# Editing an antibody Fv against a JetD protein

The target is the Wadjet protein JetD C-terminal domain-containing protein from Clostridium perfringens.

Target sequence: MYLGDIDYEGIVIYESFYKYFSNKYNVKPFVNGYIKMIDKVEVLDFELPLTKDGQNRNIQDIFFANFNLAYKSRIHNILEDNLYIPQEILNIKDL

Starting Fv, with each chain numbered sequentially: VH: QVQLQQSGAELARPGASVKLSCKATGYTYKRYEFQWVKQRPGQGMEWIGAIYPRYGNPRYTQKFKGKATLTADKSSSTAFMQLRSLASEDSAVYYCARKPIAIRPDGFAYWGQGTTLTVSS VL: QAVVTQESALTTSPGETVTLTCRSSTGASTYYVFANWVQEKPDHLFTGLIGGDLGRFPGVPARFSGSLIGDKAALTITGAQTEDEAIYFCALRYNYNYVFGGGTKLTVL

This is the structural model for those sequences.
């Protein structure tokens, strides 16, 4: 299972990995981990950092297809606001 | 309770500039976005743009680039919109609105009372 | 430039279910941010109802719900009440921008 930052580059990296390896392996993101990251931002009113400069922004629907409409919307909103969720918001107790 | 208090009505001549304000009270989320909307009499609403006070990082729709300048004072939770080179089509009611939480795809949940701008020839 | 279309007017009665729709002229959003719904009551009193994830804002009555019907956004009022007589605007998100519909005047008789 794959887990990283919720930013353009992290999503692009996952989708590239999926395209290259999905014929041989069951490539899946850790959906529960991402949901807990997103929920924790809301519960803590966490101040999100700006998207880092120079990111590859060519995202497709491969990553998003793993989420329901509400979480698709929340992830997309963060990216369009030029913000990101660092995976460091999540600790072992959240899992 | 979040309240958005906008500055008072403005009367301006063509070619002038005005600066409108919107102050949030009752809740101190300094980093959340202020949004600006234009409503002309009998017309729909036009989204002008938005600003995050912490980053001072405005966004504008194409129509309002060069017309509007958005700024914010994060310490006072106040957003500002300057409109330049005023013309008759700038006569409207201008609203500020605020989304409540950065994670949620925008709500126009909280609205100011509006500021009426009249540009008279 | 996207044009957002809403019904200009709808009439309902207390207790009935009414659905308002909102559609982009240039196609469905590919960004998964759905319509925001806003209520305007007399004297320019604006209140947010539904956010772009289809969630109700705090304090919004449960009779209001947001949904998708095909490529349209919808606001459904289940069991309309006389105080629901208002103008309802949708806003669709498009490339960091919002585009508002023309508004639907809902009459409750």
């Amino acid at each position: 299972m794959y887990l990283g930052d919720i930013d353009y580059e992290g999503i692009v990296i996952y989708e590239s990995f999926y395209k290259y390896f999905s014929n041989k392996y069951n490539v899946k993101p850790f959906v529960n981990g991402y949901i807990k990251m997103i929920d924790k931002v809301e519960v803590l009113d966490f101040e999100l950092p700006l998207t880092k400069d120079g990111q590859n922004r060519n995202i497709q629907d491969i990553f998003f297809a793993n989420f329901n409409l509400a979480y698709k919307s929340r992830i997309h909103n963060i990216l369009e606001d030029n913000l990101y969720i660092p995976q460091e918001i999540l600790n072992i107790k959240d899992l | 309770q979040v309240q958005l208090q906008q500055s008072g009505a403005e009367l301006a001549r063509p070619g002038a500039s005005v600066k409108l304000s919107c102050k949030a009270t009752g809740y101190t989320y300094k980093r959340y976005e202020f949004q600006w909307v234009k409503q002309r009499p009998g017309q729909g609403m036009e989204w002008i743009g938005a600003i995050y006070p912490r980053y001072g990082n405005p966004r504008y729709t194409q129509k309002f680039k060069g017309k509007a300048t958005l700024t914010a004072d994060k310490s006072s939770s106040t957003a500002f919109m300057q409109l330049r080179s005023l013309a008759s089509e700038d006569s409207a009611v201008y609203y500020c609105a605020r989304k409540p939480i950065a994670i949620r795809p925008d709500g126009f949940a909280y609205w100011g009372q509006g500021t009426t701008l009249t540009v008279s020839s | 430039q996207a044009v957002v279309t809403q019904e200009s007017a709808l009439t309902t009665s207390p207790g009935e279910t009414v659905t308002l729709t909102c559609r982009s002229s240039t196609g469905a959003s590919t960004y998964y941010v759905f319509a925001n719904w806003v209520q305007e009551k007399p004297d320019h009193l604006f209140t947010g109802l539904i956010g772009g994830d289809l969630g109700r804002f705090p304090g919004v009555p449960a009779r209001f719900s947001g949904s998708l019907i095909g490529d349209k956004a919808a606001l459904t009022i289940t069991g309309a009440q006389t105080e629901d007589e208002a103008i309802y605007f949708c806003a669709l998100r498009y490339n960091y921008n919002y585009v508002f519909g023309g508004g639907t005047k809902l009459t409750v008789l």

Every structure and binding effect here comes from computation rather than measurement.

## Candidate 1

Problem. Heavy-chain Y52 touches and hydrogen-bonds to target D81, while light-chain Y96 rests against target E80 and bonds to its backbone. How do Y52F and Y96G together change affinity?

Solution. They are predicted to raise it, and this becomes the running best. F52 contacts target D81 and L83, and G96 hydrogen-bonds to target E80 through its own backbone. Phenylalanine may suit the nonpolar leucine, but neither edit can be credited alone.

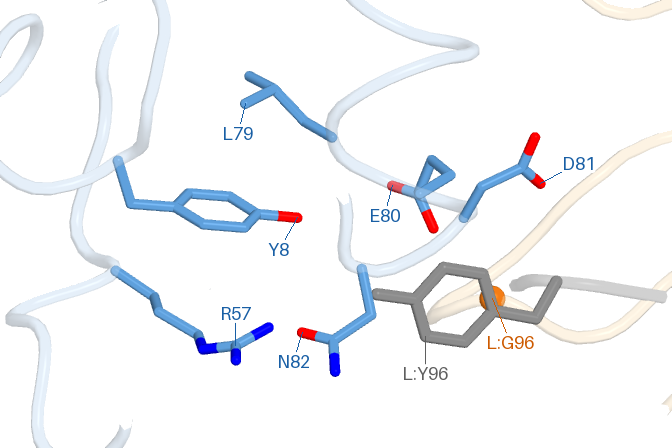
Light-chain Y96G, old residue in gray and new in orange, with target L79, E80, D81 and N82 in blue. Here and below, any dashes link polar atoms that lie close in one sampled model; the text counts only contacts that most of the models share.

## Candidate 2

Problem. Light-chain R93 hydrogen-bonds to target N77, touches E80 and forms a salt bridge with D81. With R93Y, would the complex be more or less stable?

Solution. Far less stable, by prediction, and the edit is dropped. The binder cannot be placed reliably, so its new contacts are unknown. Removing a positive charge beside two acidic residues is a plausible cause.

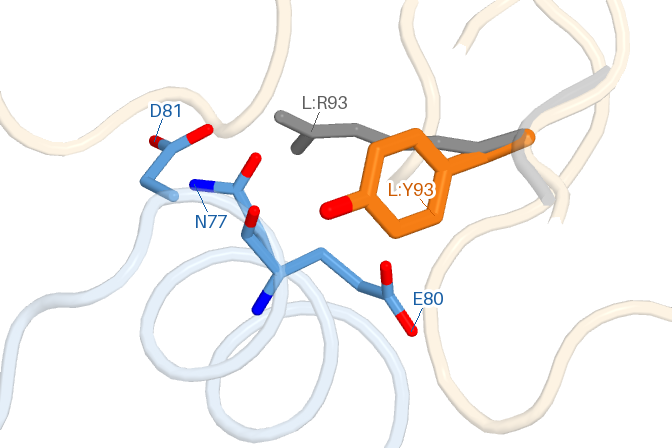
Light-chain R93Y laid onto the earlier pose, with target N77, E80 and D81.

## Candidate 3

Problem. Heavy-chain P105, in CDR-H3, lies against target N77. Gain, loss or no change from P105V?

Solution. A predicted loss, so proline stays. Valine only grazes N77, heavy-chain A102 loses its backbone hydrogen bond to that residue, and heavy-chain I103 leaves target I38 and E42. Proline's rigid ring probably helps position its neighbors.

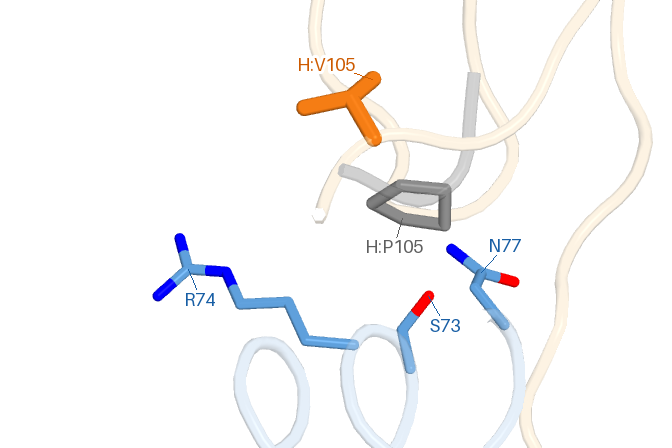
Heavy-chain P105V with target S73, R74 and N77.

## Candidate 4

Problem. Heavy-chain R59 brushes target E80 and D81, and light-chain D53 forms a salt bridge with target R74. What do R59Y and D53S do to affinity?

Solution. They are predicted to lower it sharply, and neither is kept. No dependable structure emerges. Each edit removes a charge complementary to the nearby target surface, which may matter, but their effects cannot be separated.

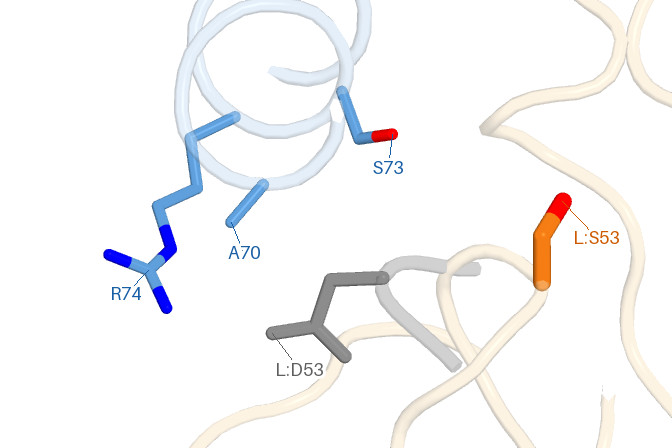
Light-chain D53S laid onto the earlier pose, with target A70, S73 and R74.

## Candidate 5

Problem. Heavy-chain R104 forms a salt bridge with target E42, sits near the similarly charged target R74, and bonds through its backbone to target N77. Would R104V make the complex more or less stable?

Solution. Less stable in the model, so arginine stays. Valine contacts target R74 and I78, but the salt bridge goes, as do hydrogen bonds to target D45 and N77. Those losses seem to outweigh any relief from repulsion.

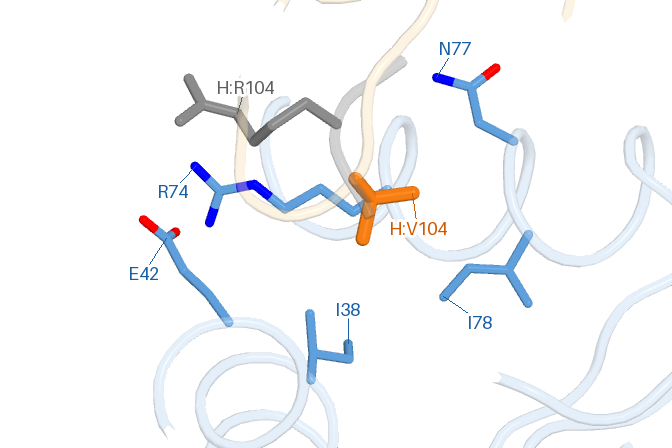
Heavy-chain R104V with target E42, R74, N77 and I78.

## Candidate 6

Problem. Heavy-chain I103 nestles among target I38, V41, E42 and I78. Is I103F a gain, a loss or no change?

Solution. A computed loss, and the edit is set aside. Phenylalanine retains only V41 and I78, while heavy-chain K99 and A102 and light-chain R93 lose hydrogen bonds to target N77. The larger, flatter ring probably fits this patch poorly.

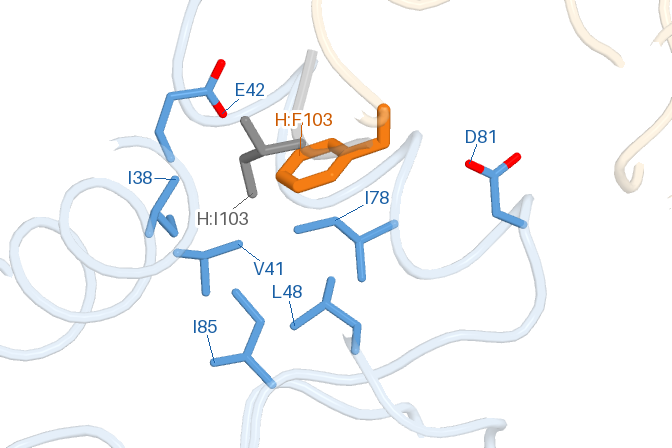
Heavy-chain I103F with target I38, V41, E42 and I78.

## Candidate 7

Problem. Heavy-chain R54 and R104 form salt bridges with target E47 and E42, respectively. How does affinity respond to R54Y with R104L?

Solution. It is expected to fall, and the running best stands. Y54 scarcely reaches target E47, and L104 lies against target R74. Losing both salt bridges is a likely reason, though each edit's share is unknown.

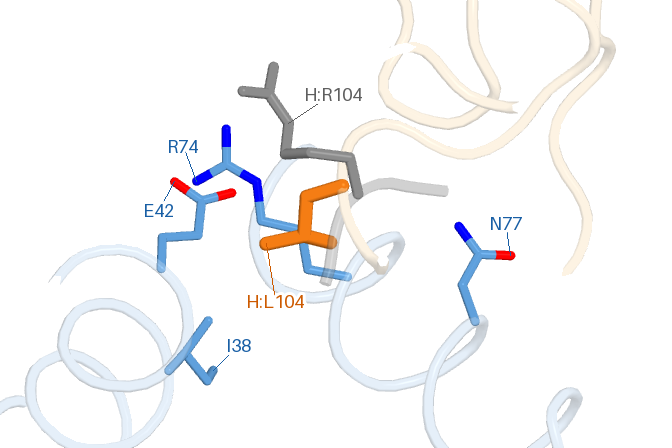
Heavy-chain R104L with target I38, E42, R74 and N77.

## Candidate 8

Problem. In CDR-H2, heavy-chain N57 lightly contacts target L50 and N82, and heavy-chain R59 skims target E80 and D81. With N57L and R59H, would the complex be more or less stable?

Solution. Much less stable, as computed, and both are discarded. The pose is too uncertain for contacts to explain why. R59 is also replaced in candidate 4, so its charge may matter, but neither candidate isolates it.

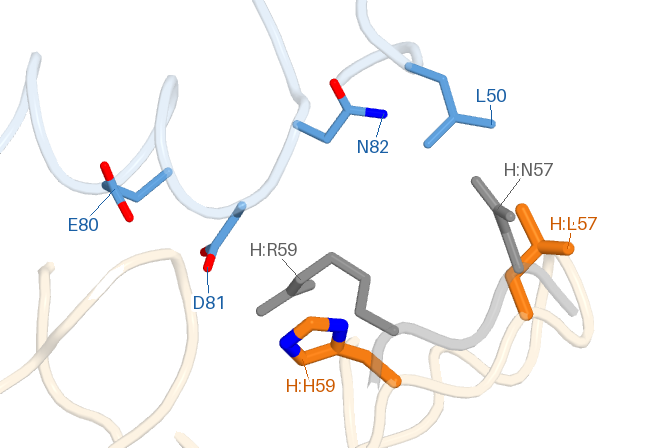
Heavy-chain N57L and R59H with target L50, E80, D81 and N82.

## Candidate 9

Problem. Heavy-chain D106, in CDR-H3, has no consistent contact with the target. Gain, loss or no change from D106P?

Solution. A predicted gain, and the edit joins the running best. P106 meets target N77. Heavy-chain F52 trades target D81 for L50, and light-chain T30 and V33 reach target E80 and N77, although hydrogen bonds to target D45 disappear. Proline may stiffen the loop usefully, and shedding a negative charge may suit this acidic surface.

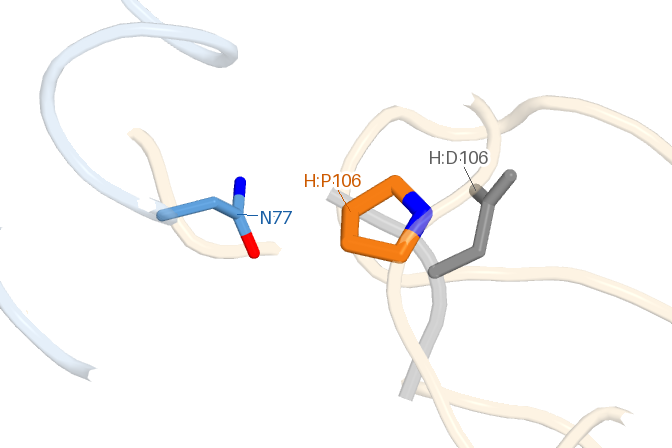
Heavy-chain D106P with target N77.

## Candidate 10

Problem. Light-chain Y31, in CDR-L1, makes glancing contact with target H76. How does Y31D change affinity?

Solution. Predicted affinity stays about the same, and the edit is not adopted. Aspartate finds no lasting partner and the binder shifts, gaining contacts with target S73 and H76 while losing others with L50, L69 and E80. These changes may roughly cancel.

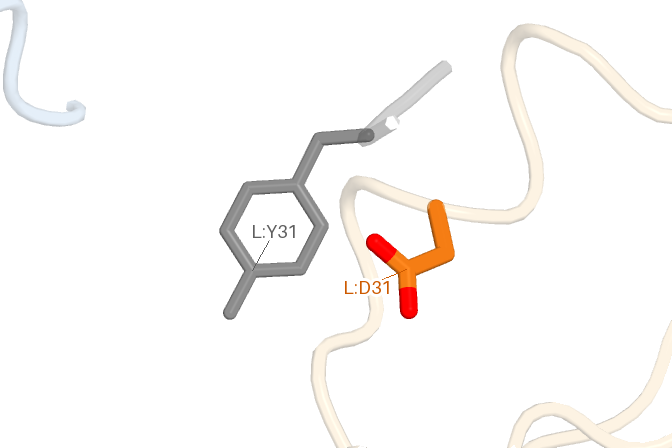
Light-chain Y31D, with no target residue near enough to draw.

## Candidate 11

Problem. Light-chain R93, in CDR-L3, now touches target E80 and pairs with D81. If R93G went in, would the complex be more or less stable?

Solution. Far less stable, the prediction says, so R93 remains. There is no trustworthy pose to inspect. Glycine cannot supply the salt bridge and may also loosen the loop.

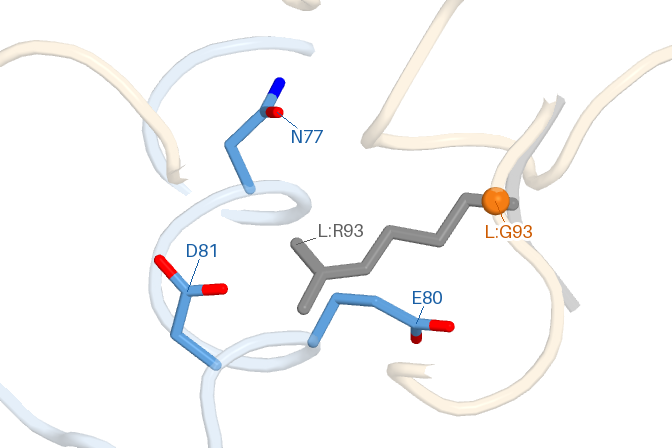
Light-chain R93G laid onto the earlier pose, with target N77, E80 and D81.

## Candidate 12

Problem. Light-chain R93N puts a polar amide in place of the arginine contacting target E80 and D81. Gain, loss or no change?

Solution. A large predicted loss, and the edit is rejected. Asparagine holds no steady contact, the binder shifts, and heavy-chain F52 leaves target L50 and L83. A short, neutral side chain apparently cannot stand in for arginine.

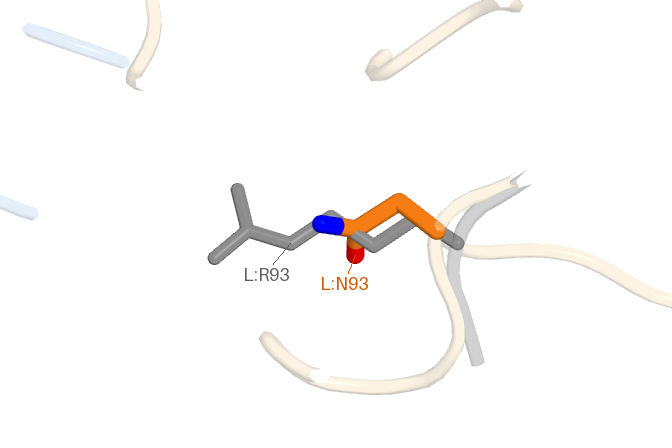
Light-chain R93N, with the old binder laid onto the new pose and no target residue near enough to draw.

## Candidate 13

Problem. Light-chain R93K exchanges one positive residue for another beside target E80 and D81. What happens to affinity?

Solution. Computed affinity drops steeply, so arginine stays. Lysine keeps the D81 salt bridge but loses the E80 contact, and heavy-chain R104 loses its bridge to target E42. Charge alone seems insufficient. A need for arginine's reach and broad, flat guanidinium group would fit the tyrosine, glycine and asparagine results too.

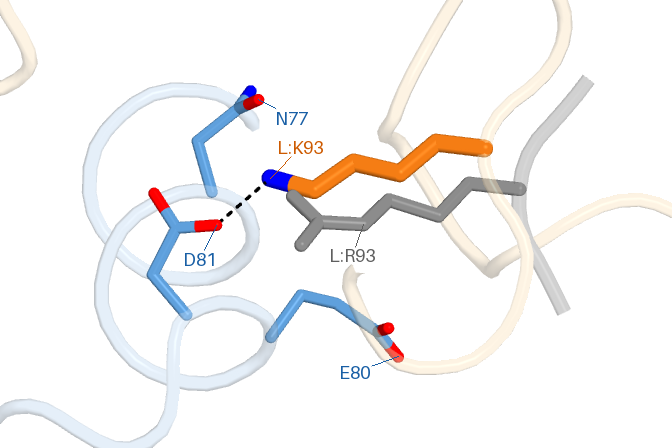
Light-chain R93K with target N77, E80 and D81.

## Candidate 14

Problem. Heavy-chain R31, in CDR-H1, leans against target E47. Would R31F leave the complex more or less stable?

Solution. More stable, as modelled, and the edit is carried forward. F31 contacts target F46, E47, L48 and L83. Heavy-chain K30 gains a hydrogen bond to the backbone of target L44, and heavy-chain framework K74 forms a salt bridge with target E47. The ring probably covers nonpolar surface that arginine leaves unused.

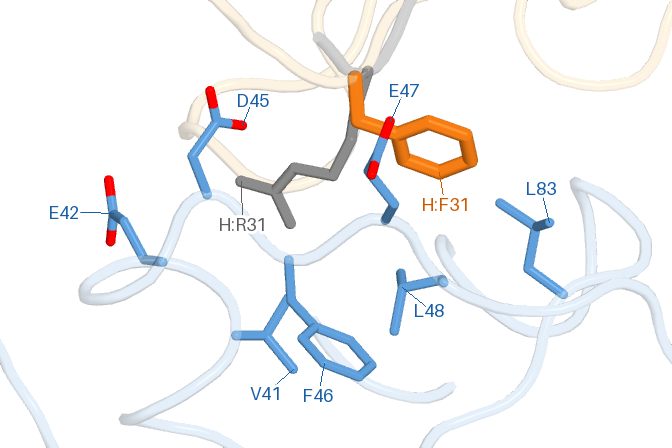
Heavy-chain R31F with target F46, E47, L48 and L83.

## Candidate 15

Problem. Light-chain D53, in CDR-L2, now only brushes target S73 and N77. Gain, loss or no change from D53N?

Solution. A large computed loss, so aspartate stays. Asparagine has no persistent contact, and heavy-chain K30, F31 and F52 lose contacts with target L44, F46 and L50, respectively. Attraction to target R74 may matter, consistent with candidate 4, but local contacts do not explain so large an effect.

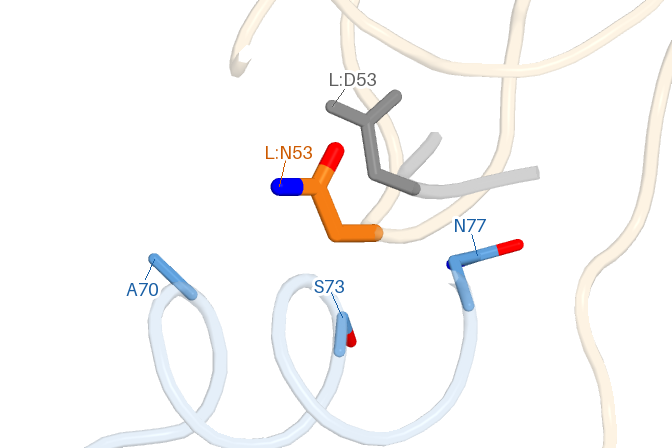
Light-chain D53N with target A70, S73 and N77.

## Candidate 16

Problem. Heavy-chain R104 now touches target E42 and R74, holding E42 by a salt bridge and a backbone hydrogen bond. How does R104L alone change affinity?

Solution. It is predicted to lower it greatly, and the running best is unchanged. Leucine keeps only the R74 contact, and heavy-chain I101 loses its backbone bond to that residue. As with valine, nonpolar contact seems a poor exchange for pairing with E42.

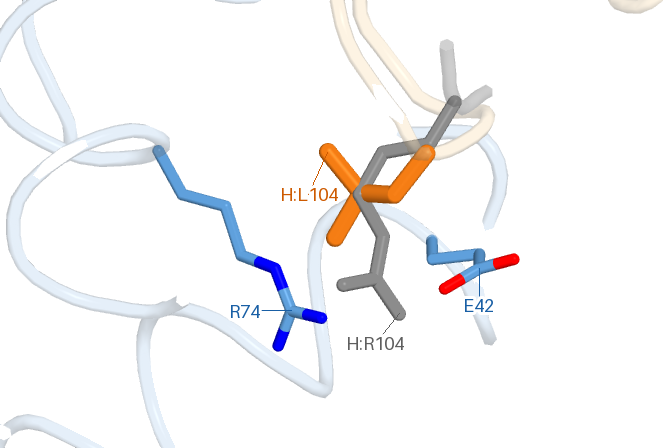
Heavy-chain R104L with target E42 and R74.

## Candidate 17

Problem. Heavy-chain R104 pairs with target E42, and heavy-chain P106 rests against target N77. With R104Y and P106I, would the complex be more or less stable?

Solution. Far less stable, by prediction, and neither edit is kept. Y104 touches target E42 and R74 and hydrogen-bonds to the backbone of target I38, while I106 still meets N77. The missing salt bridge, the loss of proline's rigidity, or both could be responsible.

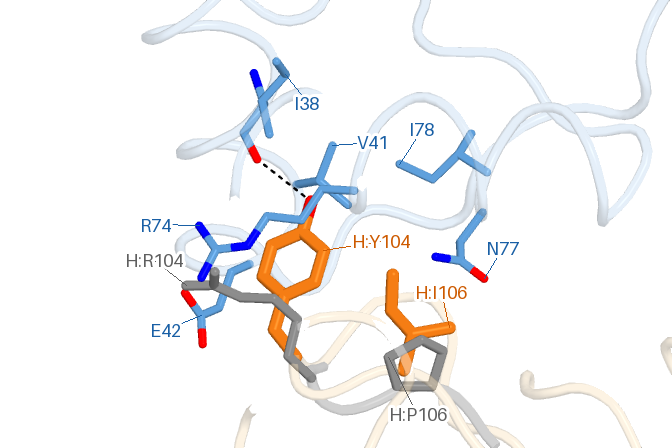
Heavy-chain R104Y and P106I with target I38, E42, R74 and N77.

## What the predictions favor

The overall best is candidate 14, which carries heavy-chain R31F, Y52F and D106P and light-chain Y96G. It is predicted to bind far better than the starting Fv, with a confidently modelled interface.

Final sequence: VH: QVQLQQSGAELARPGASVKLSCKATGYTYKFYEFQWVKQRPGQGMEWIGAIFPRYGNPRYTQKFKGKATLTADKSSSTAFMQLRSLASEDSAVYYCARKPIAIRPPGFAYWGQGTTLTVSS VL: QAVVTQESALTTSPGETVTLTCRSSTGASTYYVFANWVQEKPDHLFTGLIGGDLGRFPGVPARFSGSLIGDKAALTITGAQTEDEAIYFCALRYNGNYVFGGGTKLTVL

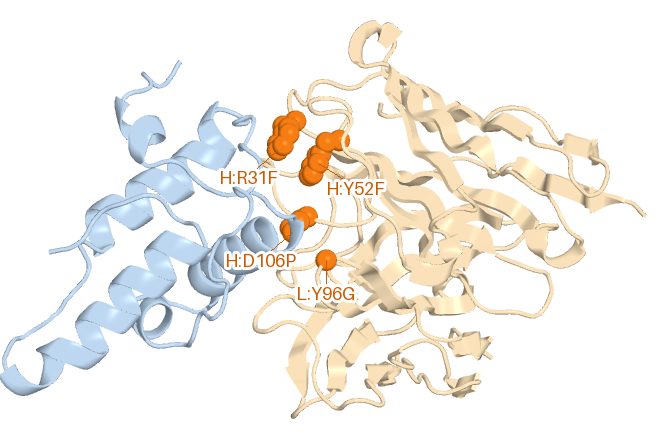
The final complex, with the target pale blue, the binder pale orange and side chains that differ from the start as orange spheres.

The predictions favor positive side chains facing the target's acidic residues. The clearest cases are light-chain R93 at target E80 and D81, where even lysine falls well short, and heavy-chain R104 at target E42. Heavy-chain R54 and K74 add salt bridges to target E47, as heavy-chain K99 does to target D81, though none of these is tested alone.

They also favor aromatic rings against the target's nonpolar loop residues F46, L48, L50 and L83. Heavy-chain F31 has direct support, whereas heavy-chain F52 is supported only together with light-chain G96. In CDR-H3, they prefer isoleucine to phenylalanine at 103, and proline at both 105 and 106.

The predictions argue against replacing either key arginine or neutralizing light-chain D53, and suggest caution at heavy-chain R59. A charged residue with little direct contact should not be assumed dispensable against this target.